Designing a minibinder for a bacterial transcriptional regulator

How can a small protein grip a surface where arginines, aspartates and glutamines lie among small and nonpolar residues? Polar groups pay a price for leaving water, so a binder has to offer them partners while also fitting the shape around them. Here that surface belongs to a transcriptional regulatory protein from Alphaproteobacteria, and the binder is a helical minibinder of 74 residues.

Target sequence: MNVYYMPGHLIRRLNQMSTQVFSHHVQVAGYDLTPVQFAAMDAVRANPGLDQAGIAALIAYDRATIGGVIDRLEQKGLVTRSISKRDRRAREVALSDMGHKVYQDVLPTIVRVQGEILEGLTDDEQKQFLRLAEKALRSASNSYSKT

Starting binder: SENEREISFLQNDLEEVQAQLADGKRYLARLLEADKKDGGGDEEIRRDIRETIVKIPQRIFEIRFLKSLIRQLQ

In silico complex, binder last:
């Protein structure tokens, strides 16, 4: 069997293309953000009150990697940490005012480049691709949780 | 060409891992400073130190490996 047609290979190539498109356009637009940094900002924006462990679990990265990412974002002034009112040992992460502004400024670029990733597909094919990808991800997650 | 496309993908992966290594080193330095101030009493800080320390050599190896692959394709 030709490796080019295996799902794992195709998924790896799509991810490489997505990451490359992201980095190029975000950099050209003048933003110093990596894909994982943006993913963390989006997770924090959408889920206020999460700590580092919660963010890591949500975006499927290991805790050490997300710890470094959140630390970098804090140094950039894009996120803040505060002691949880519910658990004084937990440090909740939130976007700062600057973080919200940067997120909103960068978001149109991110949305535009998503269209570039799938521009070889018709509108109907793009909708179907996303639908099938979500279905596949749901099935895989359930299968591994049974072990 | 196929090599040029693969090199471009590998270069992007390399940049990502390099950023993660830089972030990890910075985070480790801050964790070690926090651990010193706390007198070693915060188990969450100590756990993060252990996990971050393990990641650093893994990232260094990944960088060397990616650079080797790029060189082979050039």

All structures and binding changes here are computer predictions, not laboratory measurements. Each design mutates the binder and is compared with the parent sequence, meaning the best design up to that point.

Q: What happens with Tyr27 to Asn in helix 1 and Asp48 to Trp in helix 2?

A: The design ranks far worse and is dropped. Tyr27 hydrogen bonds to target Gln52 and lies against Gly67, Gly68 and Asp71, whereas Asp48 only grazes target Gln52 and Arg63. The mutant cannot be placed reliably on the target. Either the missing ring or the bulky tryptophan could be responsible.

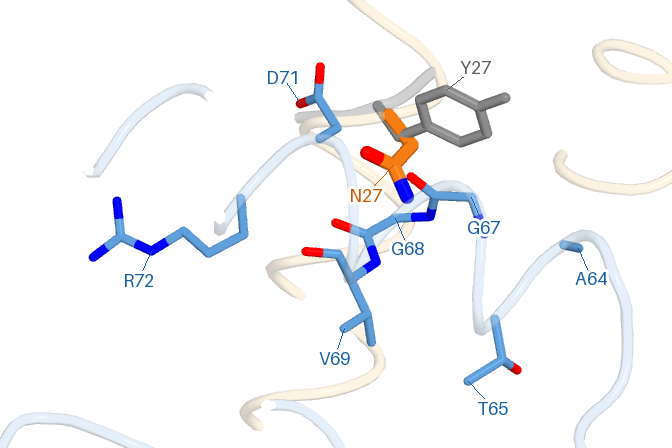
Tyr27 to Asn, overlaid on the parent pose, with the old side chain gray, the new one orange and target residues, including Gly67, Gly68 and Asp71, blue. In every panel, a dashed line is a polar contact in that particular model; only those that persist from model to model count as bonds in the text.

Q: How does Gln20 to Leu, in helix 1, fare?

A: It gives a large predicted gain and becomes the parent sequence. Both side chains rest against target Thr65, and binder Asn12 now hydrogen bonds to target Thr19. Leucine probably suits the spot because it can meet threonine's methyl group without burying a polar amide.

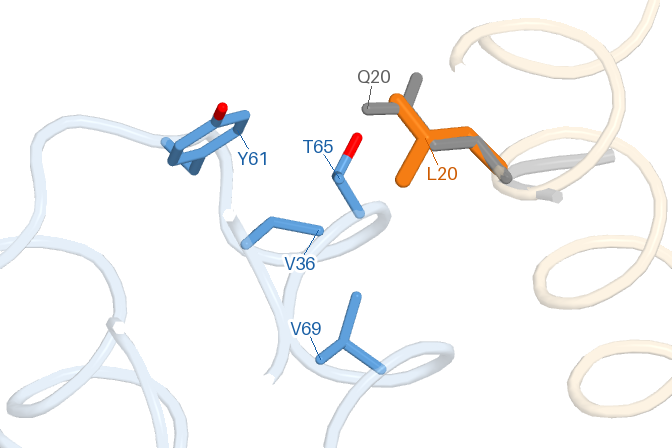
Gln20 to Leu, with target Val36, Tyr61, Thr65 and Val69.

Q: What about Asp13 to Glu with Arg26 to Asn, both in helix 1?

A: The pair ranks better and is kept. Asp13 hydrogen bonds to target Gln16, while the longer Glu13 reaches target Arg12 for a salt bridge. Asn26 removes a positive charge beside target Arg72, leans on that residue and hydrogen bonds to target Asp71 and Gln75. Binder Asp23 also gains a salt bridge to Arg72. Better charge matching at either site may explain the gain.

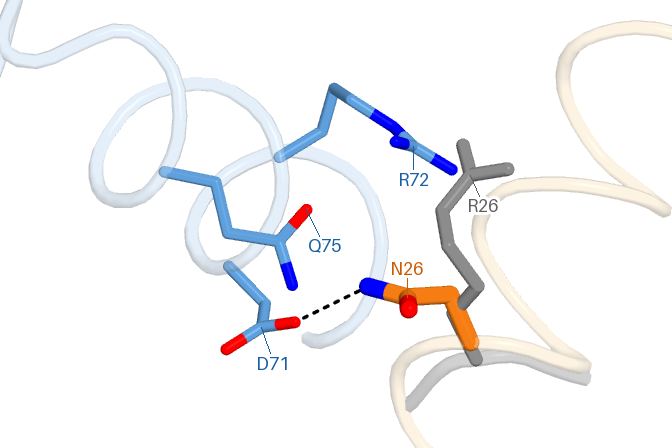
Arg26 to Asn, with target Asp71, Arg72 and Gln75.

Q: What follows from Glu6 to Leu in helix 1 and Ile45 to Val in helix 2?

A: A large predicted loss, so the parent sequence stands. Leu6 gives up the salt bridge to target Arg13, and position 45 has no lasting target contact in either form. Binder Phe9 also slips off target Met17 and Gln20. The damage may be indirect and cannot be assigned to one mutation.

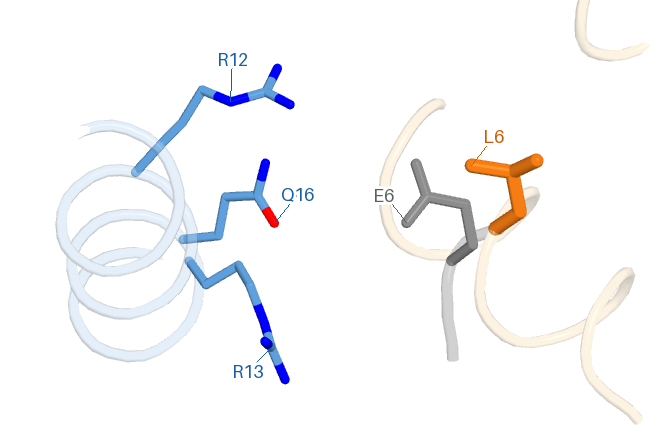
Glu6 to Leu, with target Arg12, Arg13 and Gln16.

Q: How do Arg30 to Ile in helix 1 and Arg59 to Leu in helix 2 perform?

A: They underperform badly in silico and are discarded. Arg30 forms a salt bridge with target Asp71, and Arg59 hydrogen bonds to target Thr65. Ile30 hardly reaches the target, and Leu59 makes no stable contact. These shorter hydrocarbon side chains appear to remove polar links without supplying packing in return.

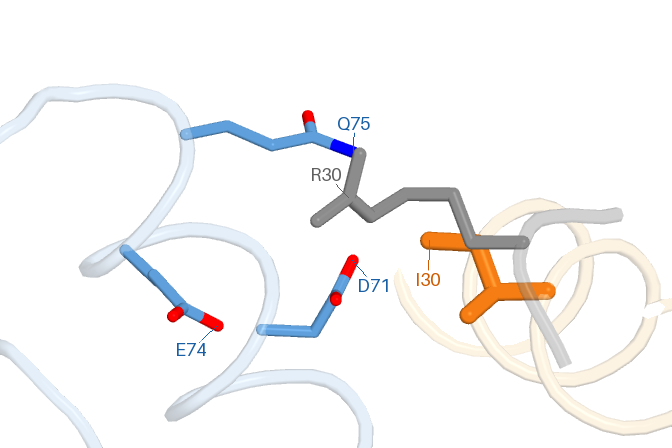
Arg30 to Ile, with target Asp71, Glu74 and Gln75.

Q: What if Glu6 to Leu comes with Phe9 to Leu, also in helix 1?

A: The combination is predicted to be harmless, ranking about level, and is not adopted. The bridge to target Arg13 goes again, while Leu9 covers target Gln16, Met17 and Gln20 as phenylalanine does. That bridge therefore looks dispensable here, unless Leu9 is offsetting its loss.

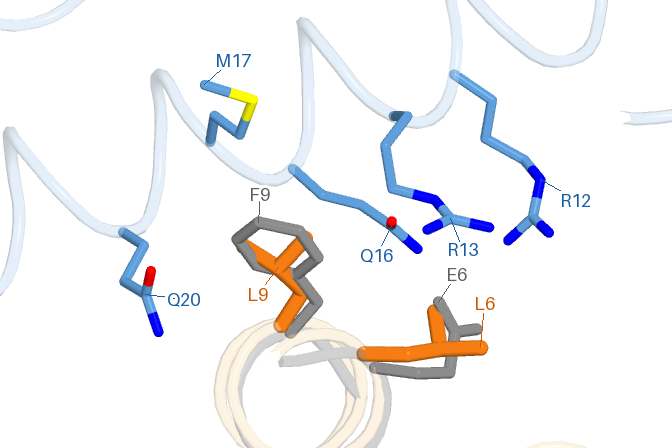
Phe9 to Leu and Glu6 to Leu, with target Arg13, Gln16, Met17 and Gln20.

Q: What is the effect of Phe9 to Asn with Tyr27 to Ala, both in helix 1?

A: The design ranks far worse and is set aside. No dependable bound arrangement emerges. The binder loses the ring against target Met17 and the ring over target Gly67 and Gly68, so it plausibly loses packing at both ends of the site.

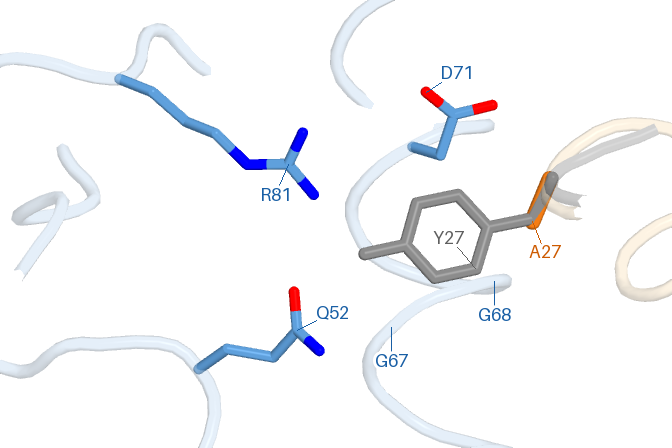
Tyr27 to Ala, overlaid on the parent pose, with target Gln52, Gly67, Gly68 and Asp71.

Q: And Phe9 to Leu with Glu16 to Leu, along the same helix?

A: This outperforms the parent sequence in silico and replaces it. Leu9 keeps the phenylalanine's partners. Glu16 touches and hydrogen bonds to target Thr19, whereas Leu16 spreads across Thr19, Thr34 and Pro35. That wider nonpolar contact is a plausible source of the gain, though Leu9 may contribute.

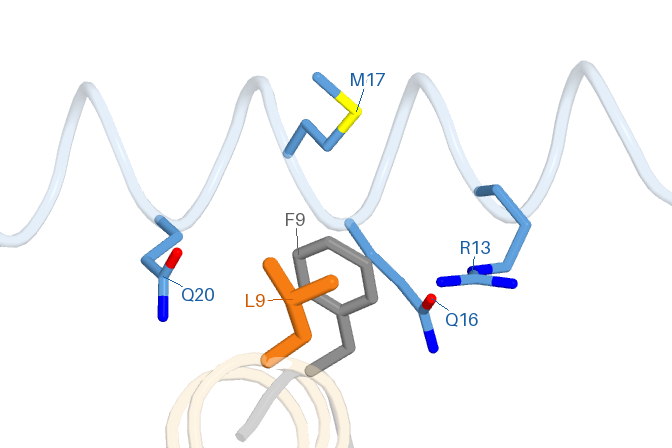
Phe9 to Leu, with target Arg13, Gln16, Met17 and Gln20.

Q: What comes of Ala22 to Glu and Gly24 to Val in helix 1, plus Arg59 to Tyr in helix 2?

A: Together they are predicted to be helpful, and all are carried forward. Positions 22 and 24 start without firm target contacts. Now Glu22 forms a salt bridge with target Arg72, and Val24 brushes target Ala64, Thr65 and Gly68. Tyr59 preserves the hydrogen bond to Thr65. Binder Tyr27 and Thr52 settle against target Ala64, although binder Asn26 loses its hydrogen bonds. No single mutation can claim the credit.

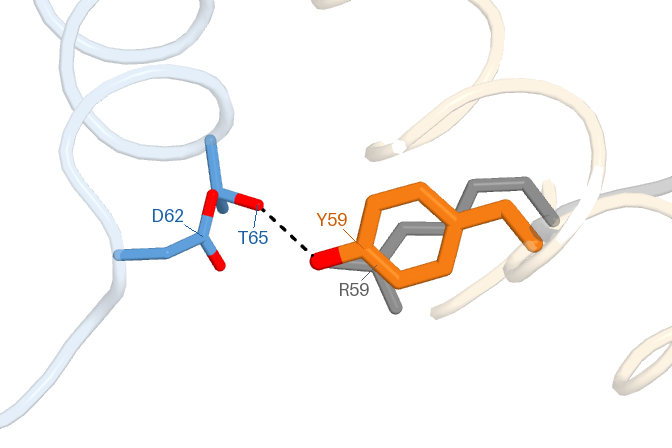
Arg59 to Tyr, with target Asp62 and Thr65.

Q: How do Leu9 to Phe, Asn12 to Glu and Asp23 to Ser, all in helix 1, fare?

A: They bring a large predicted loss and are not kept. Phe9 adds contact with target Arg13. Glu12 retains the hydrogen bond to target Ser23 but loses asparagine's hold on target Thr19 and Gln20. Ser23 of the binder still meets target Gly68 but cannot form a salt bridge with Arg72. The lost polar links are likely suspects.

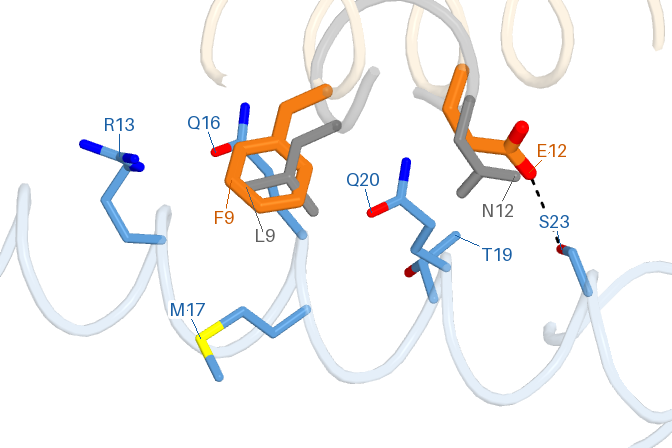
Leu9 to Phe and Asn12 to Glu, with target Arg13, Met17, Thr19, Gln20 and Ser23.

Q: What about the helix 1 neighbours Asn26 to Asp and Tyr27 to Ser?

A: The design ranks worse, leaving the parent sequence in place. Asp26 turns a faint contact with target Arg72 into a salt bridge, and Ser27 hydrogen bonds to target Asp71. However, the tyrosine's bond to target Gln52 and its cover of Ala64, Gly67 and Gly68 disappear. The new polar links apparently fail to repay that loss.

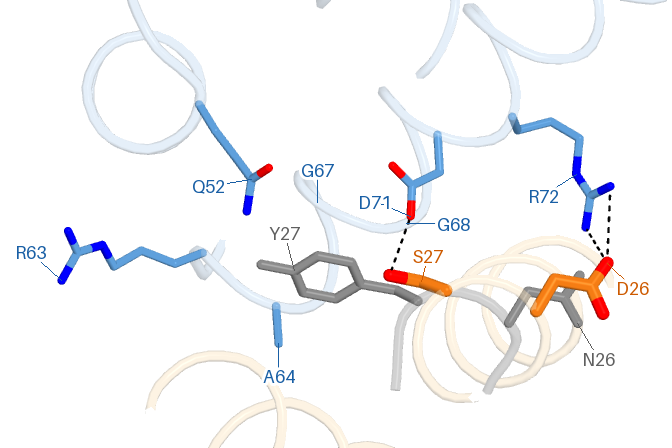
Tyr27 to Ser and Asn26 to Asp, with target Gln52, Ala64, Gly67, Asp71 and Arg72.

Q: What results from Leu9 to His and Glu22 to Trp in helix 1, with Thr52 to Met in helix 2?

A: The set underperforms in silico and is dropped. His9 keeps only target Gln20 among leucine's partners. Trp22 finds no regular partner, and target Arg72 loses its bridges to binder positions 22 and 23. Met52 extends from target Ala64 to Gly67, which seems insufficient compensation.

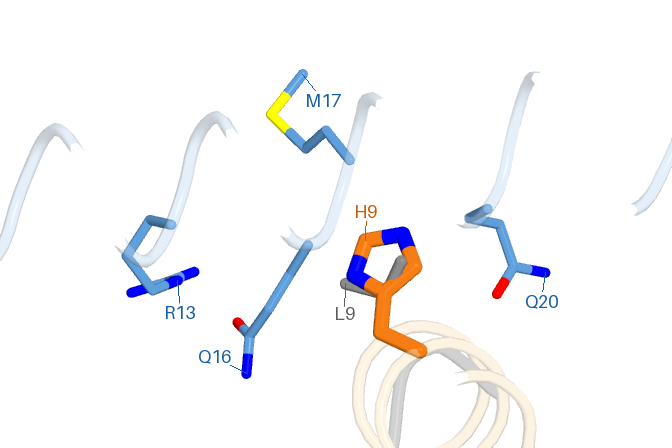
Leu9 to His, with target Arg13, Gln16, Met17 and Gln20.

Q: What do Asp48 to Lys, Thr52 to Ala and Ile53 to Arg do in helix 2?

A: They are predicted to be very harmful, and none is retained. In the parent sequence, Asp48 pairs with target Arg63, Thr52 rests on target Ala64, and Ile53 has no consistent target contact. The mutant's placement is too uncertain to read, but a lysine facing Arg63 could turn attraction into repulsion.

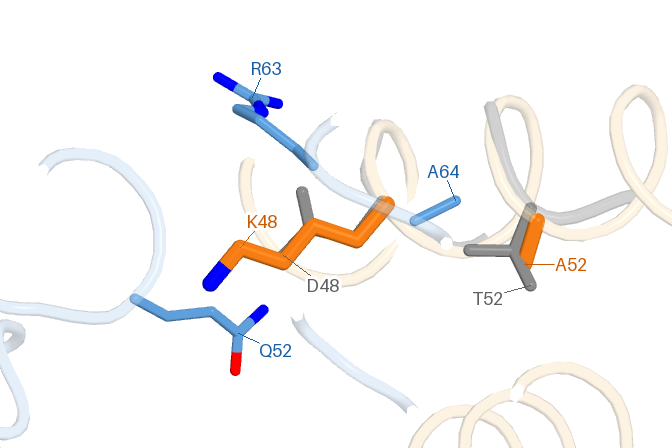
Asp48 to Lys and Thr52 to Ala, overlaid on the parent pose, with target Gln52, Arg63 and Ala64.

Q: Where does a design with Arg30 to Gln in helix 1 and Tyr59 to Gln in helix 2 rank?

A: It ranks far worse, so the parent sequence stays. Gln30 only skims target Asp71, losing the salt bridge, and Gln59 scarcely meets target Thr65, losing the hydrogen bond. Glutamine offers neither a charge nor a ring, and either absence could matter.

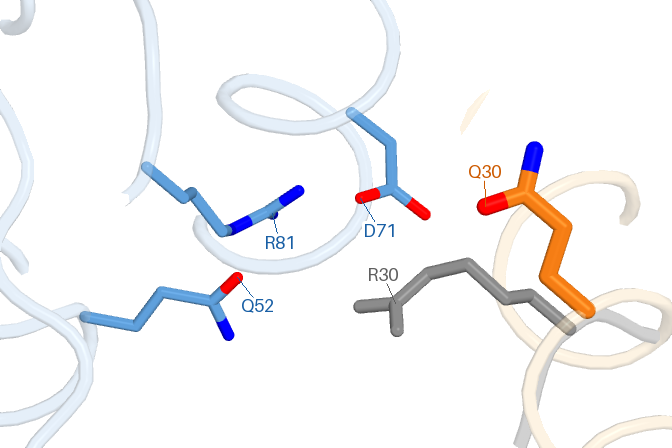
Arg30 to Gln, with target Gln52, Asp71 and Arg81.

Q: What happens with Tyr59 to Phe and Arg64 to Glu, both in helix 2?

A: The ranking is essentially unchanged, and neither is adopted. Phe59 sits against target Thr65 instead of hydrogen bonding to it, suggesting that the hydroxyl is optional when the ring remains. Binder position 64 has no settled target contact with either charge.

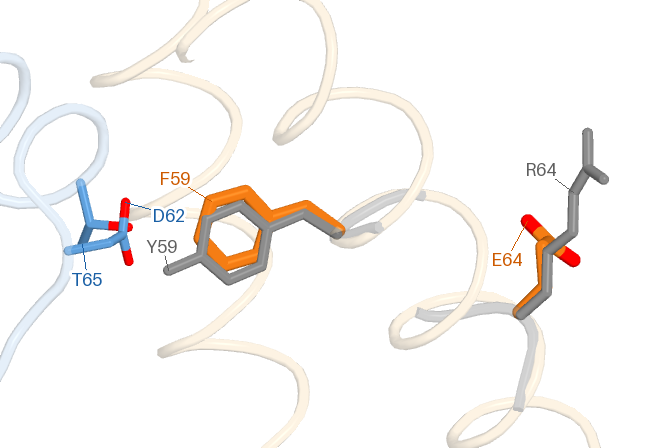
Tyr59 to Phe and Arg64 to Glu, with target Asp62 and Thr65.

Q: How does Tyr27 to Met, in helix 1, perform alone?

A: It produces a large predicted loss and is discarded. No reliable complex is obtained, and this time the effect belongs to position 27 alone. Glycines leave the target backbone exposed, and a flat ring probably covers Gly67 and Gly68 better than a flexible chain can. Methionine also lacks a hydroxyl for target Gln52.

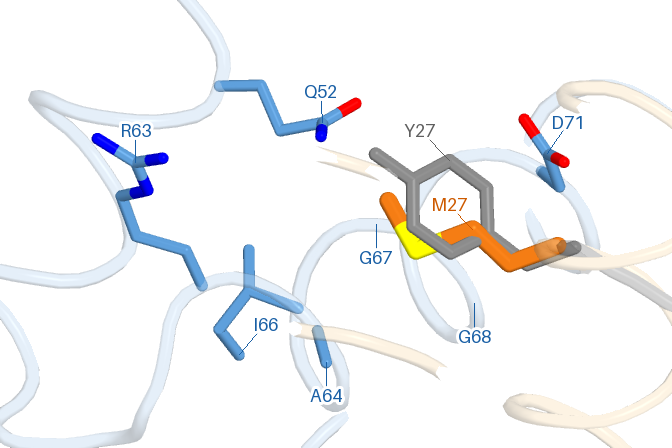
Tyr27 to Met, overlaid on the parent pose, with target Gln52, Ala64, Gly67 and Gly68.

Q: What is the effect of Leu16 to Val, in helix 1?

A: It ranks worse, and leucine stays. Leu16 fits against target Thr19, Thr34 and Pro35, while valine makes only glancing contact with target Thr19, Ser23 and Pro35. Both are hydrophobic, so reach seems to matter too.

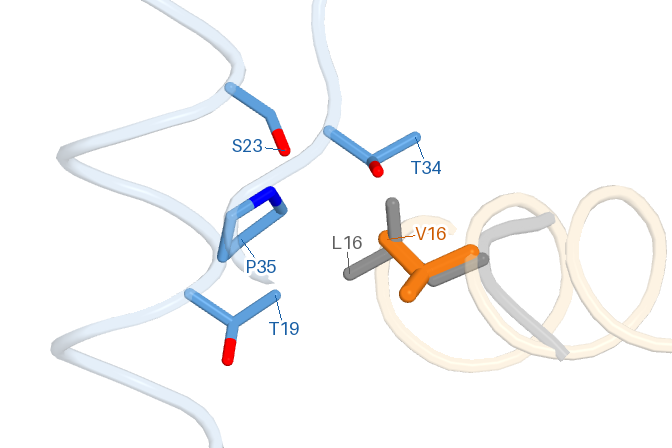
Leu16 to Val, with target Thr19, Ser23, Thr34 and Pro35.

Q: What about Ser8 to Leu with Leu16 to Lys, both in helix 1?

A: The pair underperforms heavily in silico and is dropped. Leu8 loses serine's hydrogen bonds to target Gln20, and Lys16 retains just a trace of contact with target Thr19. Binder Asn12 and Glu13 lose hydrogen bonds as well. The likely trouble is a hydrocarbon at a polar spot, a charge at a nonpolar one, or both.

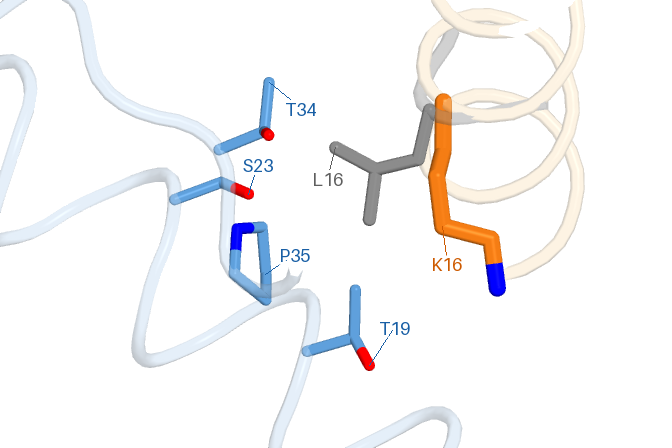
Leu16 to Lys, with target Thr19, Ser23, Thr34 and Pro35.

The best design overall carries Phe9 to Leu, Asp13 to Glu, Glu16 to Leu, Gln20 to Leu, Ala22 to Glu, Gly24 to Val, Arg26 to Asn and Arg59 to Tyr. It ranks far better than the start, and its interface is predicted with confidence.

Final binder: SENEREISLLQNELELVQALLEDVKNYLARLLEADKKDGGGDEEIRRDIRETIVKIPQYIFEIRFLKSLIRQLQ

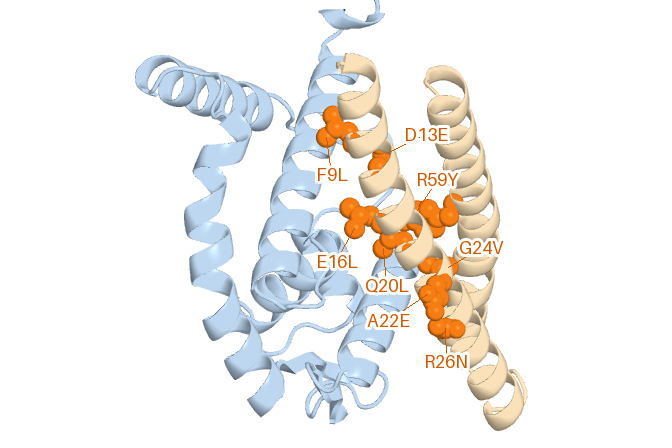
The final complex, with the target pale blue, the binder pale orange and side chains that differ from the start as orange spheres.

What does this target want from a binder? The clearest lessons come from single mutations. The predictions favor tyrosine at binder position 27, covering target Ala64, Gly67 and Gly68 and bonding to Gln52. They also favor leucine over glutamine at binder position 20, near target Thr65, and leucine over valine at position 16, where it reaches target Thr19, Thr34 and Pro35.

Combined mutations give less certain support for the rest. The predictions favor acidic binder residues facing the target's arginines: Glu13 for Arg12, Glu22 and Asp23 for Arg72, and Asp48 for Arg63. Binder Arg30 supplies the opposite charge for target Asp71. Elsewhere on the binder they favor small hydrogen bonding residues at 8 and 12, a nonpolar side chain at 9 and an aromatic ring at 59. They disfavor replacing Tyr27, shortening or charging Leu16, stripping the salt bridges to target Asp71 and Arg72, and adding positive charge opposite target Arg63.